# Redesigning a nanobody against ribosomal protein bS20

The target is small ribosomal subunit protein bS20 from unclassified Candidatus Omnitrophota.

Target sequence: MPIKHAALKQIRKDRKRQERNQAVRSELKTLTKGLRALLSAQKLEEAKMLLQQLAKQYDHAVSKGIIHRNTASRHKSRLMRRLHQAATRSP

Starting nanobody, numbered sequentially along the chain: QVQLQESGGGLVQPGGSLRLSCAASGGTSNINYASWVRQAPGEGREWVSSIFVSSGLTFYADSVKGRFTIARDNVKNTLYLLMDSLKSDDTAVYYCAKSDLDDGDTLRDHWGQGTQVTVSS

Predicted complex (target, then binder):
């Protein structure tokens, strides 16, 4: 069945948005993995700076409707807790 | 075996500029993290700047923010540190470091031999 031109245009817009949203989620996952590795290596100053950037990216993802506000808050709180725990284990 | 070699250090007056280079060989895991770290005489190691290779994100210690720029050339696998508005307390040996994740998600650090930067009037 042929699809009307307007319907094809909408399909392309939806796919493009999905690709951008997936790229944002993938970057959040990669940076989170980096943060955990920095914390395990006790690179606390670097981990603190990465956490600040990661928090900004969660906020941007919320503003673009990619991630729900409550989800972003939960992730940021969990990551901050990990940083505090790593800092209290430092000799 | 990864080998890192810094270059571009030297003697410069306050307010001057230098560009450090770090040549590296070899590829690594999915996450590449490259850093500049410095050590002044009688002091411990001080983190200066980092870049996540895959994302291009850059980070700076407060002491160098706005004066230093970290950059990377993907083709040459070379890390740079552009240092502007140099101060006497920037005097240190500057090391580049490359940190890669192994299969167990543990960072493996590789260090260069260092290059001396001296800022004096």
């Amino acid at each position: 069945m042929p699809i009307k031109h307007a319907a094809l245009k909408q399909i392309r817009k939806d796919r493009k948005r999905q690709e951008r949203n997936q790229a944002v989620r993938s970057e959040l996952k990669t940076l989170t993995k980096g943060l955990r590795a920095l914390l395990s290596a006790q690179k606390l100053e670097e981990a603190k700076m990465l956490l600040q950037q990661l928090a900004k990216q969660y906020d941007h993802a919320v503003s673009k409707g990619i991630i729900h506000r409550n989800t972003a808050s939960r992730h940021k709180s969990r990551l901050m807790r990990r940083l505090h725990q790593a800092a209290t284990r430092s000799p | 075996q990864v080998q890192l070699q810094e270059s571009g250090g030297g003697l410069v007056q306050p307010g001057g500029s230098l560009r450090l280079s770090c040549a590296a060989s070899g590829g690594t895991s999915n996450i590449n993290y490259a850093s500049w770290v410095r050590q002044a005489p009688g002091e411990g190691r001080e983190w200066v700047s980092s870049i996540f290779v895959s994302s291009g994100l850059t980070f700076y210690a407060d002491s160098v923010k706005g004066r230093f720029t970290i950059a990377r050339d993907n083709v040459k696998n070379t890390l740079y540190l552009l240092m502007d508005s140099l101060k006497s307390d920037d005097t240190a040996v500057y090391y580049c470091a490359k940190s890669d994740l192994d299969d167990g998600d543990t960072l493996r650090d590789h260090w260069g031999q260092g290059t001396q930067v001296t800022v004096s009037s």

Nothing here is measured in an assay: all structures and effects on binding are a model's predictions.

## 1. S55F

The first candidate puts phenylalanine in place of S55, a CDR2 serine that only grazes target E27 and L31. Predicted binding is essentially unchanged, so the starting design remains the current lead. F55 rests against target T30 and L31, but binder L57 loses its own contact with L31, so the gain and loss may cancel.

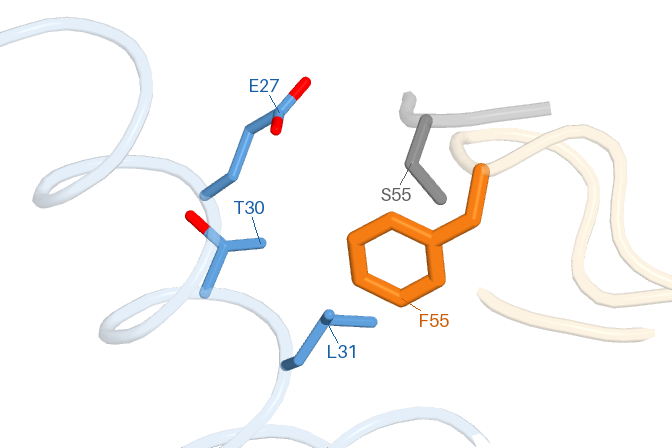
S55F beside target E27, T30 and L31, with the old side chain in gray, the new one in orange and target residues in blue. Here and below, any dashes link polar atoms that lie close in one sampled model; some don't hold up in repeat predictions, and the text doesn't count them.

## 2. F59Y

Binder F59, in CDR2, lies against target M49, L50 and Q53, and tyrosine adds a hydroxyl to its ring. Predicted affinity decreases sharply, and F59 stays. The candidate has no reliable pose to inspect, but a hydroxyl may be costly to bury against methionine and leucine.

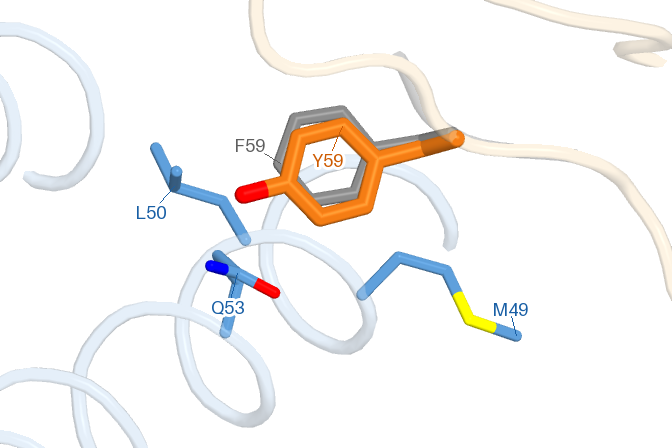
F59Y overlaid on the earlier design's pose, with target M49, L50 and Q53.

## 3. D109Y

In CDR3, D109 forms a salt bridge with target K43, and this replacement trades its charge for an aromatic ring. The candidate is expected to be a much weaker binder and is dropped. Its placement is uncertain, so the cause could be the added bulk, the lost charge or both.

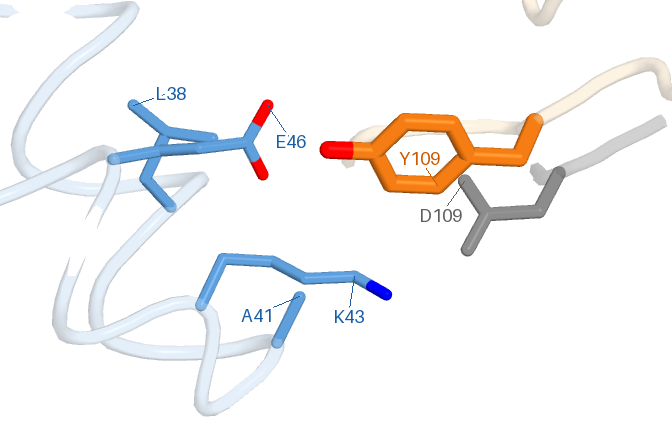
D109Y near target L38, A41, K43 and E46.

## 4. Y33V

Valine replaces Y33 of CDR1, which touches target L38 and hydrogen-bonds to E46. The modelled interaction gets far weaker, and the current lead stands. No dependable pose emerges, though valine is probably too short to reach these partners and has no polar group to offer E46.

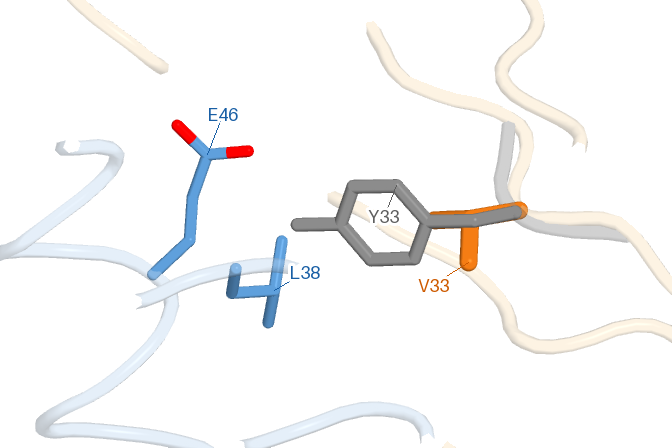
Y33V superimposed on the earlier design's pose, with target L38 and E46.

## 5. N30S and L57F

This candidate changes N30 in CDR1, which has no lasting target contact, and L57 in CDR2, which sits against target L31 and Q53. Predicted affinity increases, and both replacements enter the current lead.

S30 also makes no stable contact, while F57 keeps both of leucine's partners and reaches target Q57. The broader ring plausibly covers more of the helical surface, although neither replacement is tested alone.

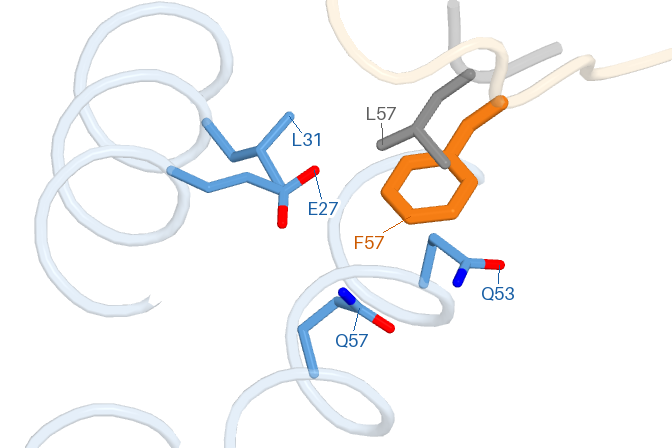
L57F among target E27, L31, Q53 and Q57.

## 6. I31L, L107I and D109S

Binder I31 in CDR1 touches target K33. In CDR3, L107 nestles against target A37, L38 and K43, and D109 pairs with the charge of K43. With all three replaced, predicted binding is greatly reduced, and none is kept. The model cannot place this candidate reliably. Leucine and isoleucine differ only in branching, but that may spoil a close fit, and serine removes a charge as well.

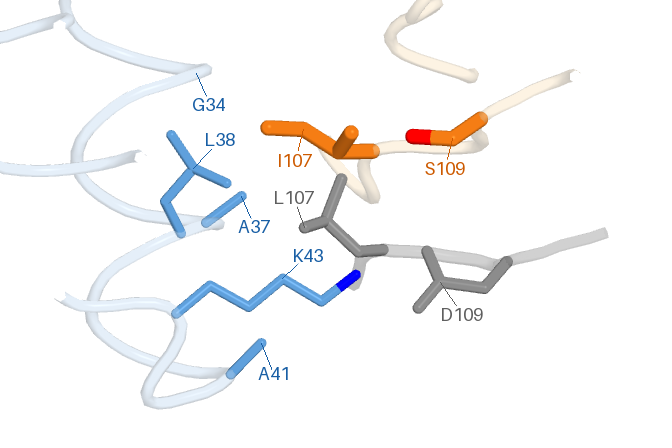
L107I and D109S with target G34, A37, L38, A41 and K43.

## 7. S55H, F59N and D109E

In the current lead, S55 skims target E27 and L31, F59 covers M49, L50 and Q53, and D109 bridges to K43. Predicted affinity decreases steeply with the three replacements, so they are discarded. With no trustworthy pose, one suspect is the small, polar N59, which would cover the hydrophobic patch poorly.

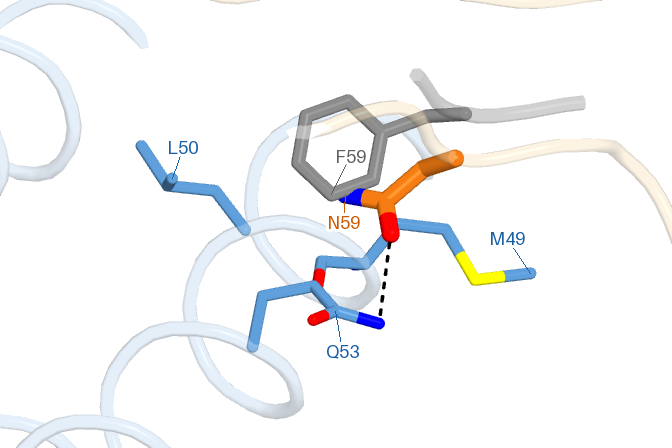
F59N facing target M49, L50 and Q53.

## 8. Y33R

Arginine replaces binder Y33, the tyrosine that leans on target L38 and hydrogen-bonds to E46. This candidate is expected to be a stronger binder and becomes the current lead.

R33 keeps the L38 contact and forms a salt bridge with E46. It also lies near the like charge of target K43, and in the shifted pose binder D109 loses its bridge to that lysine. The new ion pair apparently outweighs these costs. Unlike valine, both tyrosine and arginine offer reach and a hydrogen-bonding tip, which may be what this site needs.

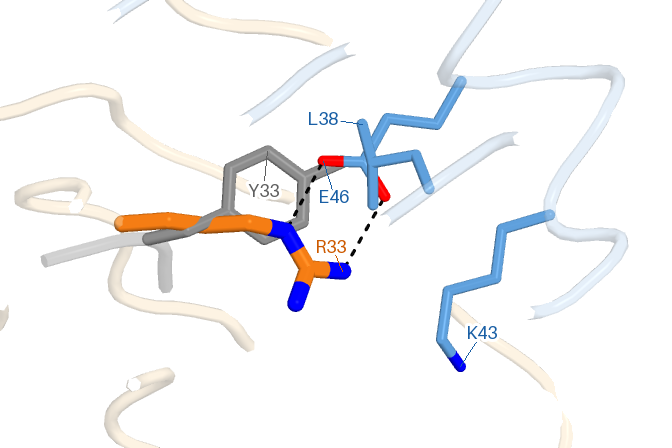
Y33R alongside target L38, K43 and E46.

## 9. R33Q, S50N and L107H

Binder R33 touches target L38 and pairs with E46, S50 in CDR2 hydrogen-bonds to the same glutamate, and L107 meets target A37 and K43. Once all three are replaced, the modelled interaction gets much weaker, and the current lead is retained. The pose is unresolved. Disturbing two partners of E46 could be responsible, as could making position 107 more polar.

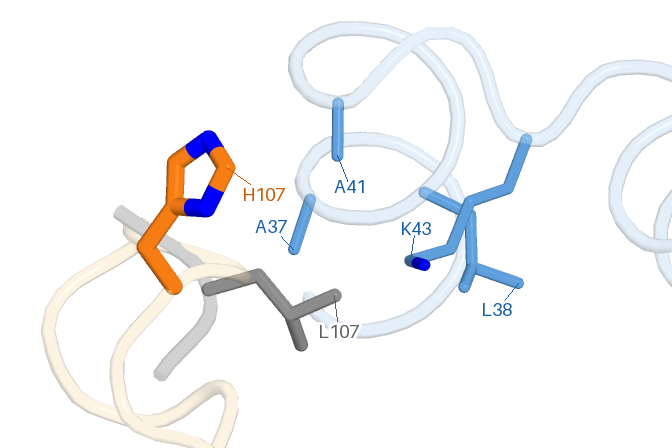
L107H laid onto the earlier design's pose, near target A37, L38, A41 and K43.

## 10. L101I and L107I

Two CDR3 leucines become isoleucine: L101, which touches target K33, and L107, which touches A37 and K43. Predicted binding is strongly reduced, and the pair is rejected.

As the pose shifts, I101 adds target A37, I107 adds L38, and binder D105 gains a salt bridge to target R36, while binder F52 loses target L31. These contacts do not explain so large a decline.

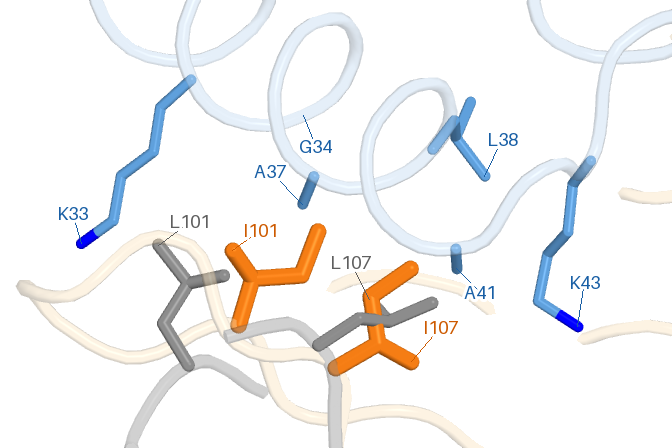
L101I and L107I with target K33, A37, L38 and K43.

## 11. I31H, S55H and L107Q

Before these replacements, binder I31 rests on target K33 and G34, S55 brushes E27 and L31, and L107 contacts A37 and K43. Predicted affinity decreases, so the current lead stays.

The nanobody shifts, and H55 settles against target E27 and L31. Binder L101 gains target G34, D109 recovers its bridge to K43, and F52 loses L31. However, H31 holds no stable contact and Q107 only grazes A37, so giving up two hydrophobic side chains may outweigh the gains.

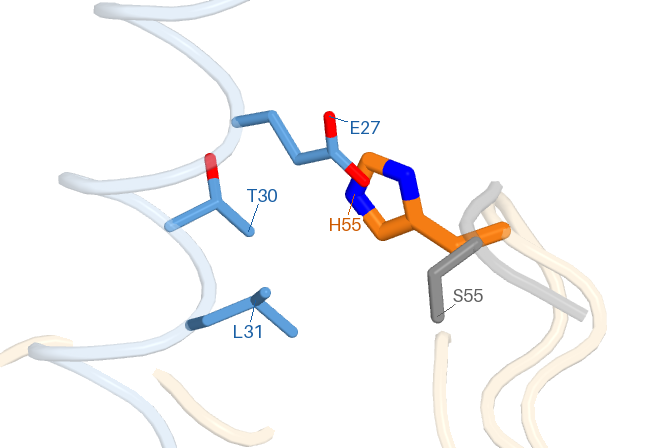
S55H next to target E27, T30 and L31.

## 12. S54N and L107I

This candidate alters S54 in CDR2, which scarcely reaches target E27, and L107, which lies on target A37 and K43. It is expected to be a far weaker binder and is set aside.

In a shifted pose, N54 contacts E27, both N54 and binder V53 make backbone hydrogen bonds to it, and binder F52 gains target Q53 and Q57. I107 exchanges target K43 for L38. The contacts give no clear explanation, but L107I recurs in much weaker candidates, suggesting that its branching fits poorly.

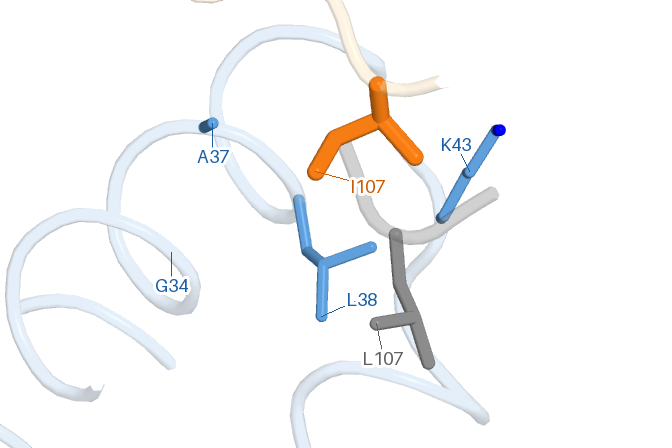
L107I with the old binder laid onto the new pose, beside target G34, A37, L38 and K43.

## 13. S50T, F57E and F59I

All three replacements fall in CDR2, where S50 hydrogen-bonds to target E46, F57 lies along Q53 and Q57, and F59 covers M49, L50 and Q53. The modelled interaction gets far weaker, and nothing is carried forward. No pose is well defined, but removing two aromatic rings probably strips away much of the packing surface.

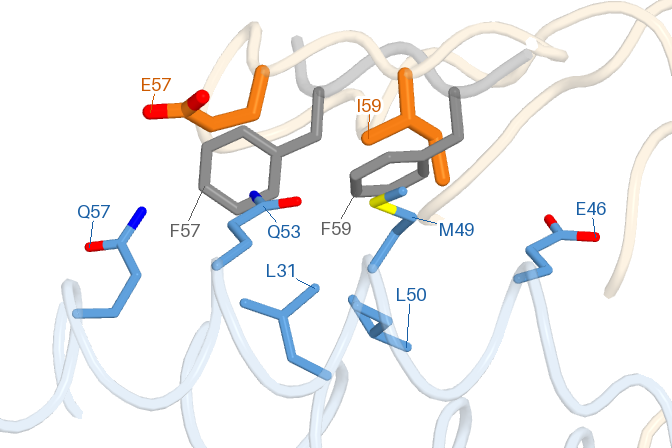
F57E and F59I with target L31, E46, M49, L50, Q53 and Q57.

## 14. T58A, D100E and L101I

Neither T58 in CDR2 nor D100 in CDR3 touches the target consistently, while binder L101 contacts target K33. With the three replacements, predicted binding is improved, and this candidate becomes the current lead.

A58 and E100 still lack stable contacts, and I101 spans target K33 and A37. The pose adjusts so that binder F52 gains target G34, F57 gains L50 and F59 gains E46. Better seating of these rings may explain the gain, though no single replacement can be credited. The result also points to L107I as the likelier problem in candidate 10.

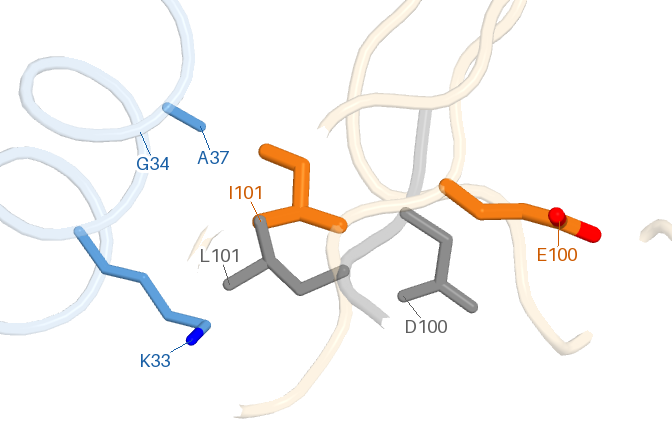
L101I and D100E shown with target K33, G34 and A37.

## 15. S50H, F57Y and D105E

Binder S50 hydrogen-bonds to target E46, and F57 now contacts L31, L50, Q53 and Q57. D105 in CDR3 lies against target R36 and forms salt bridges with it and K33. Replacing all three greatly decreases predicted affinity, and the current lead holds. Without a reliable pose, the reasons are tentative: histidine may crowd E46, the tyrosine hydroxyl may be buried, or the longer glutamate may misalign the charges.

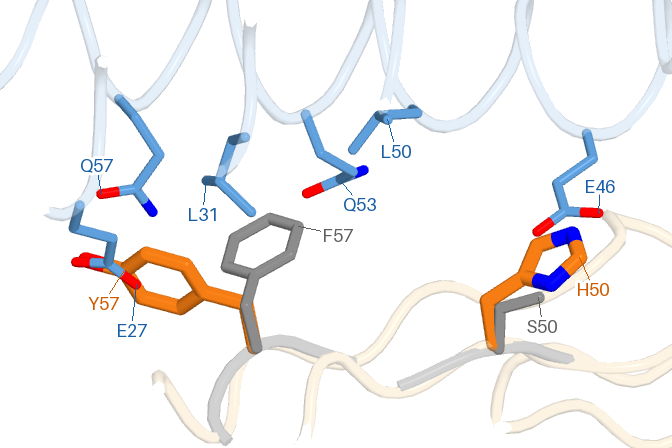
F57Y and S50H overlaid on the earlier design's pose, with target E27, L31, E46, L50, Q53 and Q57.

## 16. D109W

Tryptophan replaces binder D109, which again bridges to target K43 in the current lead. Predicted binding is severely reduced, so aspartate stays. The nanobody adopts a different pose, with W109 against target E46. Tyrosine fares similarly here, whereas candidate 8 improves despite losing the bridge, so aromatic bulk may matter beyond the missing ion pair.

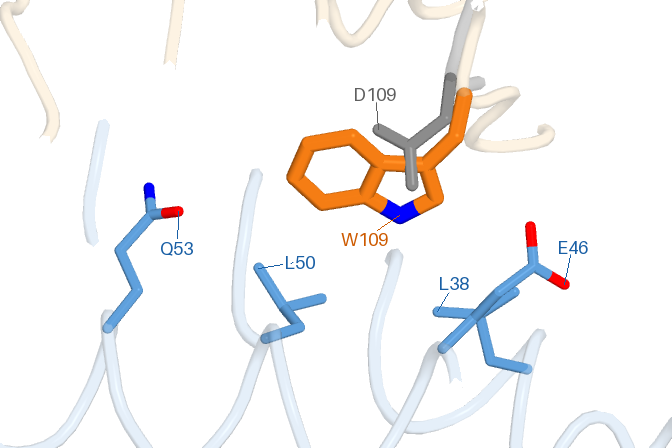
D109W with the old binder laid onto the new pose, near target L38, E46, L50 and Q53.

## 17. S54Y, F57H and L107F

Binder S54 lightly touches target T30, F57 spreads over L31, L50, Q53 and Q57, and L107 meets A37 and K43. With these three replaced, the modelled interaction gets much weaker, and the candidate is dropped.

Y54 hydrogen-bonds to target S26 and rests on T30. H57 hydrogen-bonds to E27 but gives up L50 and Q57, and F107 trades K43 for L38. Among other changes, binder F52 loses target L31 and D109 loses its salt bridge. The new hydrogen bonds seem not to repay the lost packing and charge pairing.

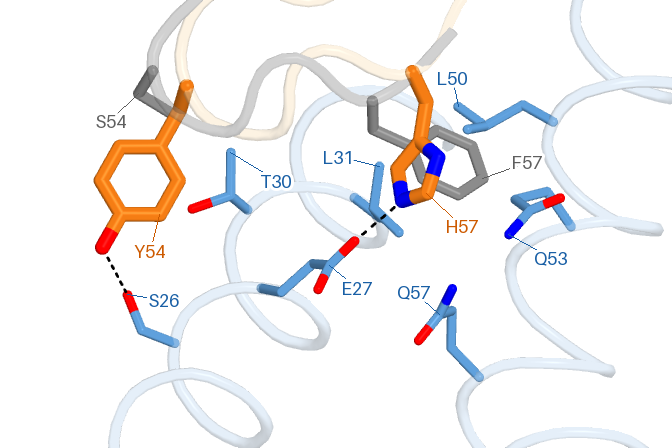
F57H and S54Y among target S26, E27, T30, L31, L50, Q53 and Q57.

## The best design and what the predictions favor

Candidate 14 is the best overall. It carries N30S, Y33R, L57F, T58A, D100E and L101I, has a confidently modelled interface, and is expected to be a much stronger binder than the starting nanobody.

Final sequence: QVQLQESGGGLVQPGGSLRLSCAASGGTSSINRASWVRQAPGEGREWVSSIFVSSGFAFYADSVKGRFTIARDNVKNTLYLLMDSLKSDDTAVYYCAKSEIDDGDTLRDHWGQGTQVTVSS

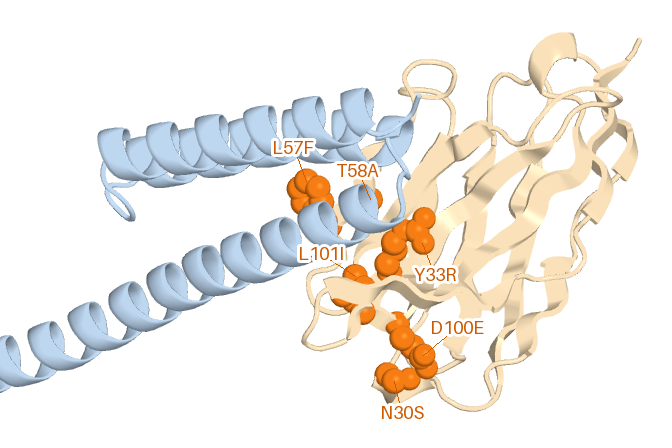
The whole final complex, with the target in pale blue, the binder in pale orange and side chains that differ from the start as orange spheres.

The predictions favor aromatic cover for the target's helices. Binder F52, F57 and F59, together with framework W47, lie across a surface built around target L31, M49 and L50. Phenylalanine is the preferred residue among those tried at 57 and 59, and at 59 even an added hydroxyl is strongly disfavored.

Around this core, they favor complementary polar groups. Target E46 is best served by a long, positive side chain at binder position 33, supported by the small hydroxyl-bearing S50. Binder D105 pairs with target K33 and R36, D109 pairs with K43, and D102 adds a backbone hydrogen bond to K33. The binder's aliphatic I101 and L107 both rest on target A37.

The predictions argue against a short hydrophobic residue at binder position 33 and a large aromatic at 109. Every candidate that replaces S50 or L107 also has lower predicted affinity, although neither position is changed alone. Extra contacts from positions 54 and 55 bring no predicted gain in the candidates tried, so preserving the existing packing appears more valuable than adding contacts there.